The binder covered a surface made of two helices and the loops near them. One helix offered a hydrophobic patch with acidic residues at its end, the other offered a tyrosine, and beside them ran a loop rich in proline and cysteine. The surface belonged to a DUF2007 domain-containing protein from a Gemmatimonadota bacterium, possibly one domain of a longer chain.

The target's sequence: MIEGWTEVYAPGDEVEAQLLEGALRAEGIDAQVYSQQDHVYLVHVGELGRIRLLVPNDKVERALQIVREYLETGRTMAPTCPSCGQPYEPGDPVCPACGASLTQ

The starting design, a 92-residue minibinder: GVSRREARIVNQLFLALDRFDSPEMREIIVKNAIKHGAELVVRSFGNQALAAKSKKIRRKVIAFFEDLREKLPKSDKELRKFIDFNIRRLRQ

The predicted pose of the binder on its target:
């Protein structure tokens, strides 16, 4: 626990962490990403490597709203074609943009 | 094909550009596009911007492509040409 700061989310990877940090900072929230990945020994031991997104205690409620908006938008976005990156409708047999097969 | 991780990253970057754009966010998006697959990002963003039928989204994507092109090594000649093609496509 870091005094004056609260963990509001645990990103699944560094890309998600960076994007959420950017979204929070765009709203004037001084977000910090804390990770054991900078400590080489701990990165190679079991439960370490967890990424934590911290915000100042007085910004927790707003930060939680932003994190929830980000996650909800990502959850409701159309799936992305693995061949071209274009969104498609679930159930489409081929990508409407590039024609790649979407069957799994 | 594109891996599931690559596809997820591209989707995250587009969401960030579309919904959370800022000077700091733009730099994060460019850096991650270069690190994780710039050609895929250019293809996807170009196609999505065309499909959106929104001048605002097209302007954002063009600006992103210009920033990305500036950050790419000059030795990436084919990718730079692909970016230029997509910029022209979006300006029409």
């Amino acid at each position: 626990m870091i005094e004056g700061w609260t963990e509001v989310y645990a990103p699944g990877d560094e890309v998600e962490a960076q994007l959420l940090e950017g979204a929070l900072r765009a709203e004037g929230i001084d977000a910090q990403v804390y990770s054991q990945q900078d400590h080489v020994y701990l990165v190679h031991v079991g439960e370490l490597g967890r990424i934590r997104l911290l915000v100042p205690n007085d910004k927790v409620e707003r930060a939680l709203q932003i994190v929830r908006e980000y996650l909800e938008t990502g959850r409701t976005m159309a799936p992305t074609c693995p061949s071209c990156g274009q969104p498609y409708e679930p159930g489409d047999p081929v990508c409407p943009a590039c024609g790649a097969s979407l069957t799994q | 094909g594109v891996s599931r991780r690559e596809a997820r990253i591209v989707n995250q970057l587009f969401l960030a550009l579309d919904r959370f754009d800022s000077p700091e966010m733009r730099e994060i998006i460019v850096k991650n596009a270069i690190k994780h697959g710039a050609e895929l990002v250019v293809r996807s963003f170009g196609n999505q911007a065309l499909a959106a039928k929104s001048k605002k989204i097209r302007r954002k994507v063009i600006a992103f492509f210009e920033d990305l092109r500036e950050k790419l090594p000059k030795s990436d000649k084919e990718l730079r040409k692909f970016i230029d093609f997509n910029i022209r496509r979006l300006r029409q």

All the structures and binding changes described here came from computation, not experiment. At the start, the binder's first two helices lay across the target's Val15 and Leu19, and the first also reached Tyr70, Thr73 and Met77. Each mutant was built on the working design, the best one so far, and compared with it.

The first mutant was I9L/R43K. The binder's Ile9, in its first helix, rested on the target's Val15, while Arg43, in its third, had no lasting contact. Predicted binding was essentially unchanged, and the starting design stayed. Leu9 still met Val15 and Lys43 reached the target's Ser83, but the binder's Arg8 lost its salt bridge to Asp13. These differences may have been minor, or may have cancelled.

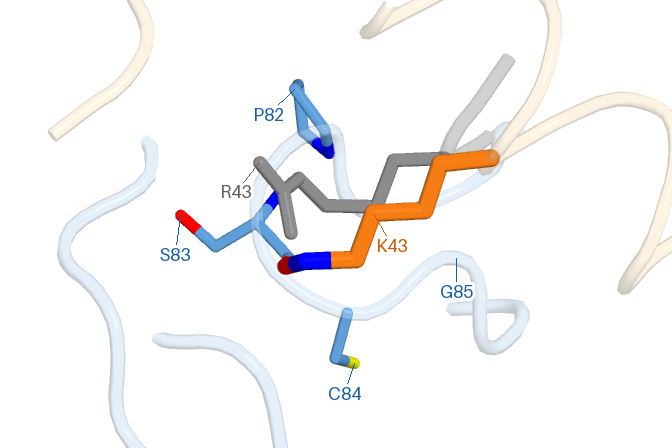
R43K near the target's Pro82 to Gly85, with the old side chain gray, the new one orange and target residues blue. Dashes in these pictures mark polar contacts in a single prediction; only those that persist from model to model count as bonds in the text.

I9S replaced the same isoleucine, on the target's Val15, with a small polar residue. This mutant was predicted to bind more weakly and was dropped. Ser9 only grazed Val15, and the binder's His36 lost hold of it too, although Arg19 gained a salt bridge to the target's Glu69. Poorer coverage of the valine probably mattered in this version of the binder.

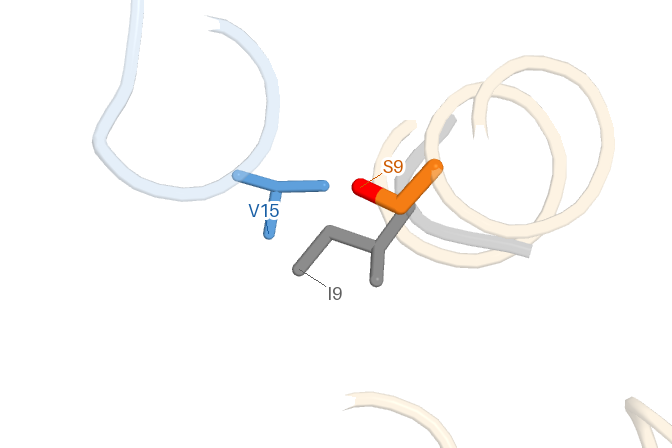
I9S beside the target's Val15.

S44R put a long, charged side chain in the binder's third helix, where Ser44 had made no steady contact. Weaker binding was predicted. Arg44 merely brushed the target's Cys81, Cys84 and Gly85, the binder shifted its position, and its Asn11 lost a hydrogen bond to Thr80. There may have been too little room against this loop.

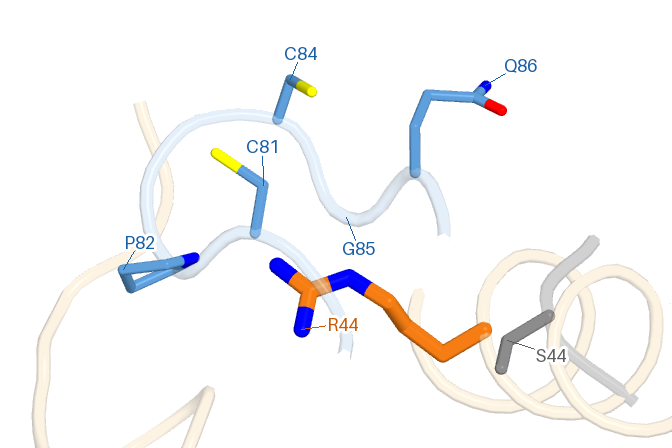
S44R with the target's Cys81, Cys84, Gly85 and their neighbors.

One turn along, Q48E changed a binder glutamine that lightly touched the target's Gly85. It was predicted to bind more weakly, so it was set aside. Yet Glu48 packed against the target's Thr80 and hydrogen-bonded to it, so the contacts did not explain the loss. Bringing a negative charge toward an already acidic protein may have carried a cost.

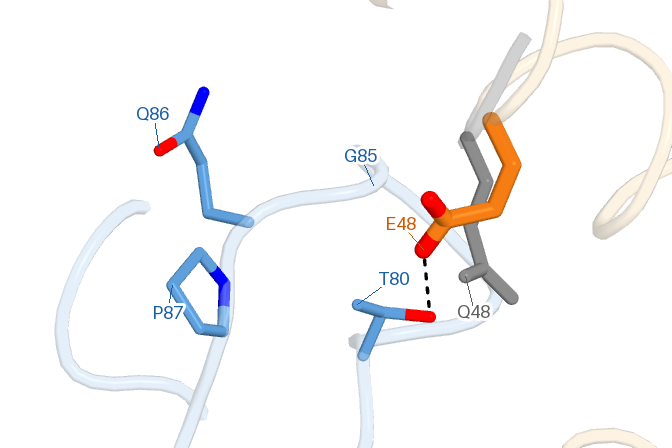
Q48E with the target's Thr80, Gly85, Gln86 and Pro87.

F20H altered the loop after the binder's first helix, where Phe20 lay against the target's Glu69 and Tyr70. The prediction was for weaker binding. His20 left both for Ala23, and new contacts elsewhere, including hydrogen bonds to the target's Thr73 and Cys84, did not compensate. A smaller, more polar ring seemed a poor match for this largely hydrophobic site.

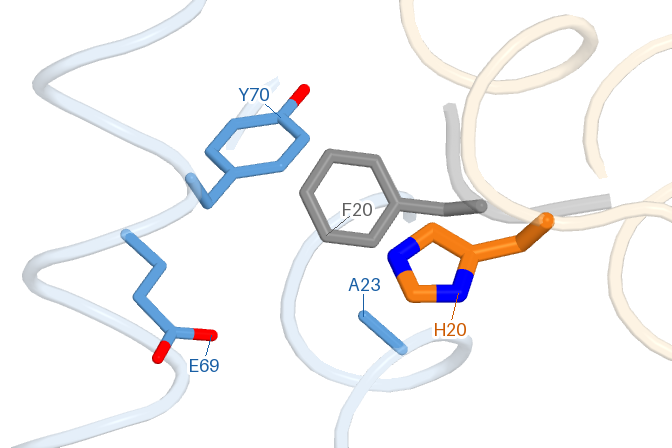
F20H with the target's Ala23, Glu69 and Tyr70.

L15T/N32L changed both of the binder's first two helices. Leu15 had packed against the target's Tyr70, Thr73 and Met77, and Asn32 had hydrogen-bonded to Gln18. The pair was predicted to bind more tightly and became the working design. Thr15 kept the leucine's partners, while Leu32 traded the hydrogen bond for packing on Gln18 and Leu19. The binder's Ile28 left Gln18, but its Gln12 reached Val15, its Phe20 reached Ile66, and its Arg19 paired with Glu69. Better hydrophobic coverage was a plausible reason, though neither substitution could be credited alone.

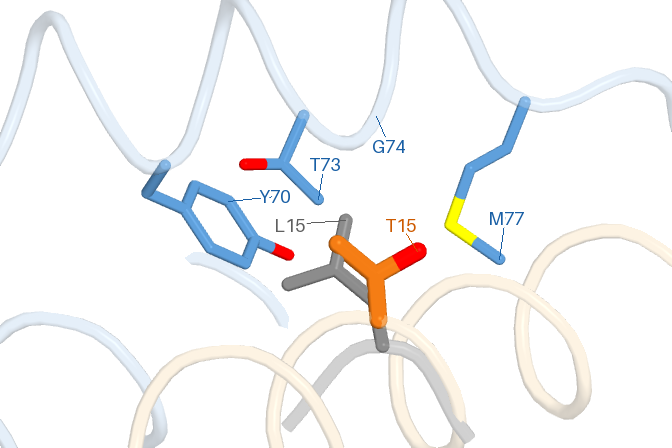
L15T with the target's Tyr70, Thr73, Gly74 and Met77.

I9S was then tried on this new background, where the binder's Ile9 still sat on the target's Val15. This time the mutant was predicted to bind about as tightly as the working design, which was retained. Ser9 again made only glancing contact, but nothing else was lost. With the binder's Gln12 and His36 also on Val15, the isoleucine may have mattered less.

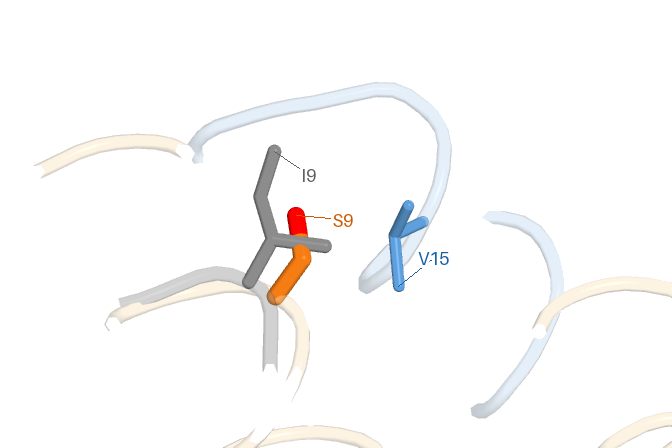
I9S and the target's Val15.

Next came V2I/L32Y. Val2, near the binder's amino terminus, packed on the target's Pro82 and made a backbone hydrogen bond with Thr103, while Leu32 covered Gln18 and Leu19. The mutant was predicted to bind far more weakly. Ile2 kept the valine's contacts and added a backbone bond to the target's Ser101. Tyr32 hydrogen-bonded to Glu14 and lay on Val15 and Gln18, but no longer on Leu19, and the binder's Ser3, Gln12 and Ile28 all lost packing. The bulky tyrosine was the likelier cause, although it was never tested alone.

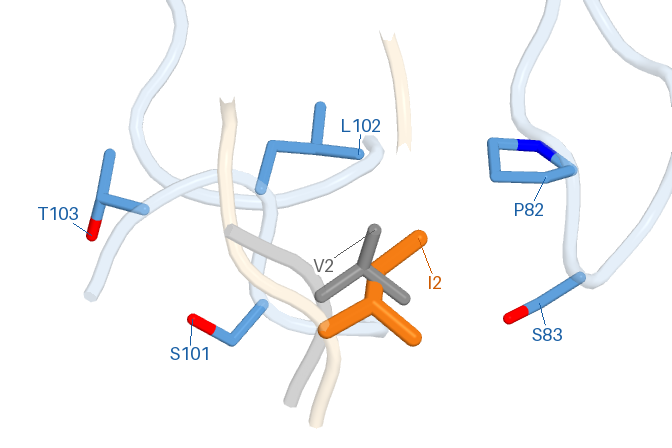
V2I with the target's Pro82, Ser83 and Ser101 to Thr103.

M25T shortened a side chain in the binder's second helix that had stretched over the target's Leu19, Gly22 and Ala23. Predicted binding weakened, and the methionine stayed. Thr25 lost Leu19 and scarcely reached Gly22, Ala23 or Ala26. Glycine and alanine leave a shallow depression on a helix, and filling it probably took a longer hydrophobic side chain.

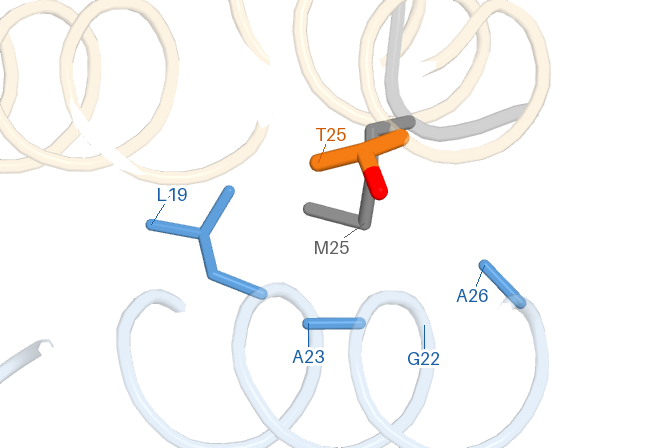
M25T with the target's Leu19, Gly22, Ala23 and Ala26.

Q12K added a positive charge to the binder's first helix, where Gln12 hydrogen-bonded to the target's Asp13 and touched Val15. Tighter binding was predicted, and the lysine was carried forward. Lys12 formed a salt bridge with Asp13 and packed along Glu16, while the binder's Arg8 gave up its own bridge to Asp13 and its Leu40 left Pro82. The gain may have come from the charge, from the extended reach to Glu16, or from both.

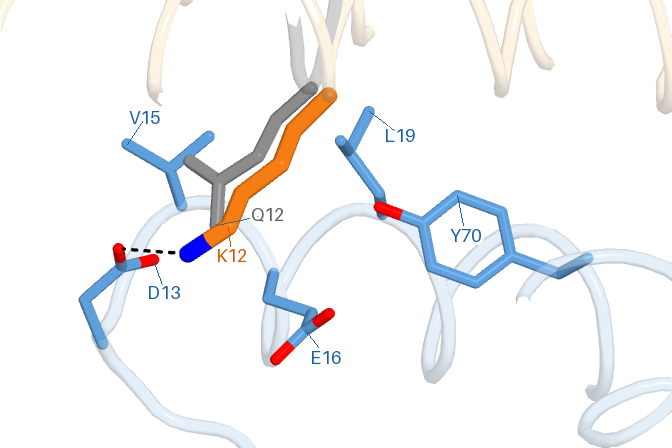
Q12K with the target's Asp13, Val15, Glu16 and nearby residues.

K12W swapped that lysine, with its hold on the target's Asp13 and Glu16, for a large neutral ring. The mutant was predicted to bind neither more tightly nor more weakly, so Lys12 remained. Trp12 packed on Asp13, Val15 and Glu16 and hydrogen-bonded to Glu16. The binder's Arg5 took over the salt bridge to Asp13, and contacts appeared with the target's Thr73 and Cys84. Position 12 apparently did not need a charge if it covered this edge and another residue paired with the aspartate.

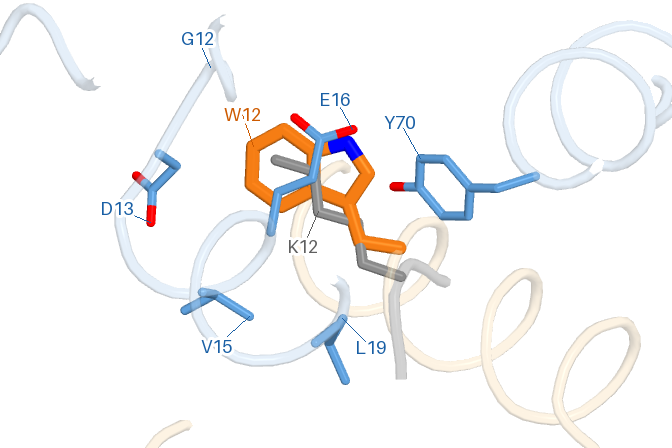
K12W with the target's Asp13, Val15, Glu16 and their surroundings.

K12R/S44V changed the same lysine, on the target's Asp13 and Glu16, together with the binder's Ser44, still without a steady partner. Here the mutant was predicted to bind much more weakly. Arg12 kept the salt bridge but lost Glu16, and Val44 pressed on the target's Gly85. The binder shifted, its Thr15 leaving Tyr70 and its Phe20 leaving Leu20, though Ile28 regained Gln18. Because S44R had also moved the binder, crowding at position 44 was a reasonable suspicion, but the arginine could have contributed.

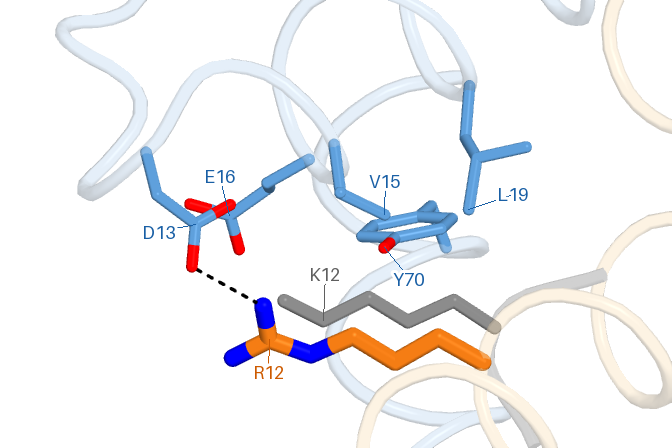
K12R with the target's Asp13, Val15, Glu16, Leu19 and Tyr70.

K55P lay in the binder's fourth helix, where Lys55 made no regular contact with the target. It left predicted binding about the same and was not kept. Pro55 had no partner either, though the binder's Ala7 now touched the target's Pro82. Proline often disrupts helices, but this site off the interface seemed to tolerate it.

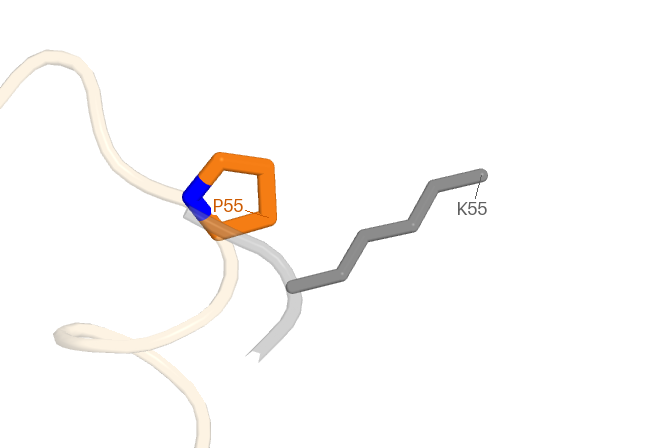
K55P, with no target residue close enough to be drawn.

A7N enlarged an alanine in the binder's first helix that had no consistent contact in the working design. No real change in binding was predicted, and the alanine stayed. Asn7 packed against the target's Pro82, but a polar amide laid on a proline ring probably offered little.

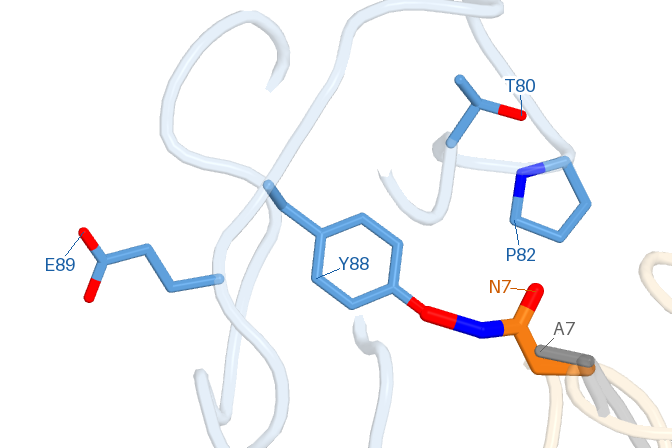
A7N with the target's Thr80, Pro82, Tyr88 and Glu89.

F20M returned to the binder's Phe20, which by now nestled among the target's Leu20, Ala23, Ile66 and Tyr70. This mutant was predicted to bind far more weakly. Met20 held Ala23 and Tyr70 but lost Leu20 and Ile66. The binder's Lys12 also slipped off Glu16, while its Gln48 gained Gly85. Taken with the histidine result, this suggested that the pocket needed a broad, nonpolar ring, and that neither hydrophobicity nor aromaticity alone sufficed.

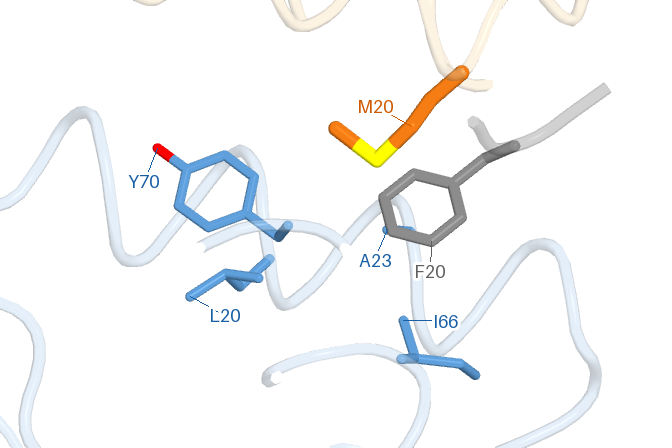
F20M with the target's Leu20, Ala23, Ile66 and Tyr70.

N11Q lengthened a side chain in the binder's first helix by one methylene group. Asn11 at this stage only skimmed the target's Met77 and Ala78. The mutant was predicted to bind more tightly, and it became the working design. Gln11 packed on the target's Thr80, and the binder's Val2, Ala7 and Arg43 gained contacts with Ser83, Pro82 and Cys84, respectively. The extra reach probably helped seat the binder along this loop.

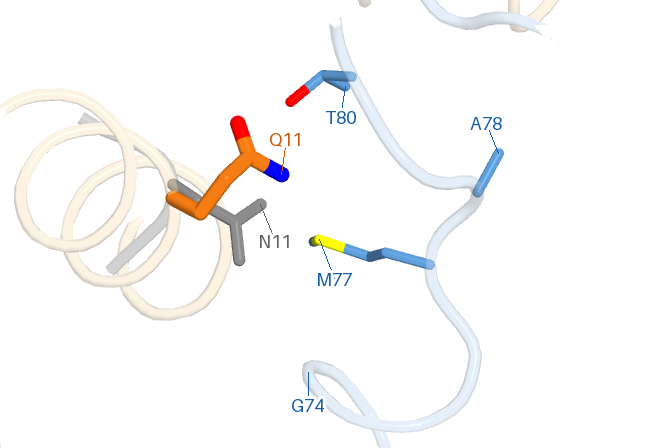
N11Q with the target's Gly74, Met77, Ala78 and Thr80.

L13M changed a leucine in the binder's first helix that rested on the target's Leu19. Predicted binding was about level with the working design, which stood. Met13 lay on Val15 instead, while the binder's Phe20 lost Leu20 and its Met25 lost Gly22. The new packing may have offset those losses, but the contacts gave no clear explanation.

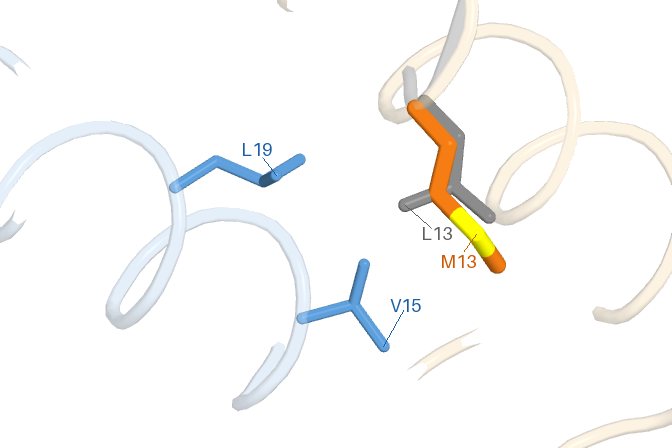
L13M with the target's Val15 and Leu19.

The best design therefore carried N11Q/Q12K/L15T/N32L. It was predicted to bind far more tightly than the starting design, with a confidently modelled interface.

Its sequence: GVSRREARIVQKLFTALDRFDSPEMREIIVKLAIKHGAELVVRSFGNQALAAKSKKIRRKVIAFFEDLREKLPKSDKELRKFIDFNIRRLRQ

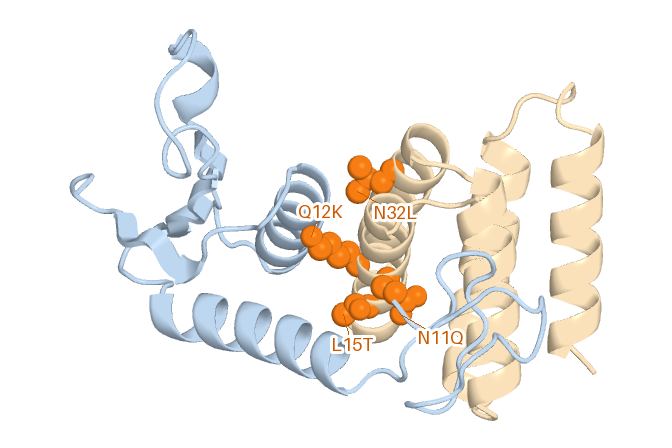
The final complex, with the target pale blue, the binder pale orange and side chains that differ from the start as orange spheres.

For this target, the predictions favored a hydrophobic center. The binder's Phe20 filled the pocket formed by the target's Leu20, Ala23, Ile66 and Tyr70, and its long Met25 covered Leu19, Gly22 and Ala23. Leucine at binder position 32, over Val15, Gln18 and Leu19, was favored together with threonine at 15, against Tyr70 and Met77. Positions 9 and 13 added hydrophobic contact but allowed some variation.

At the edges, the predictions favored reach: glutamine at binder position 11 to meet the target's Thr80, and lysine or tryptophan at 12 to span Asp13 and Glu16. The binder's Arg19 and Lys35 supplied salt bridges to Glu69 and Glu14, though neither was varied. The choices to avoid were histidine or methionine at 20, a short polar residue at 25 and glutamate at 48, and, less certainly, tyrosine at 32 or anything bulkier than serine at 44.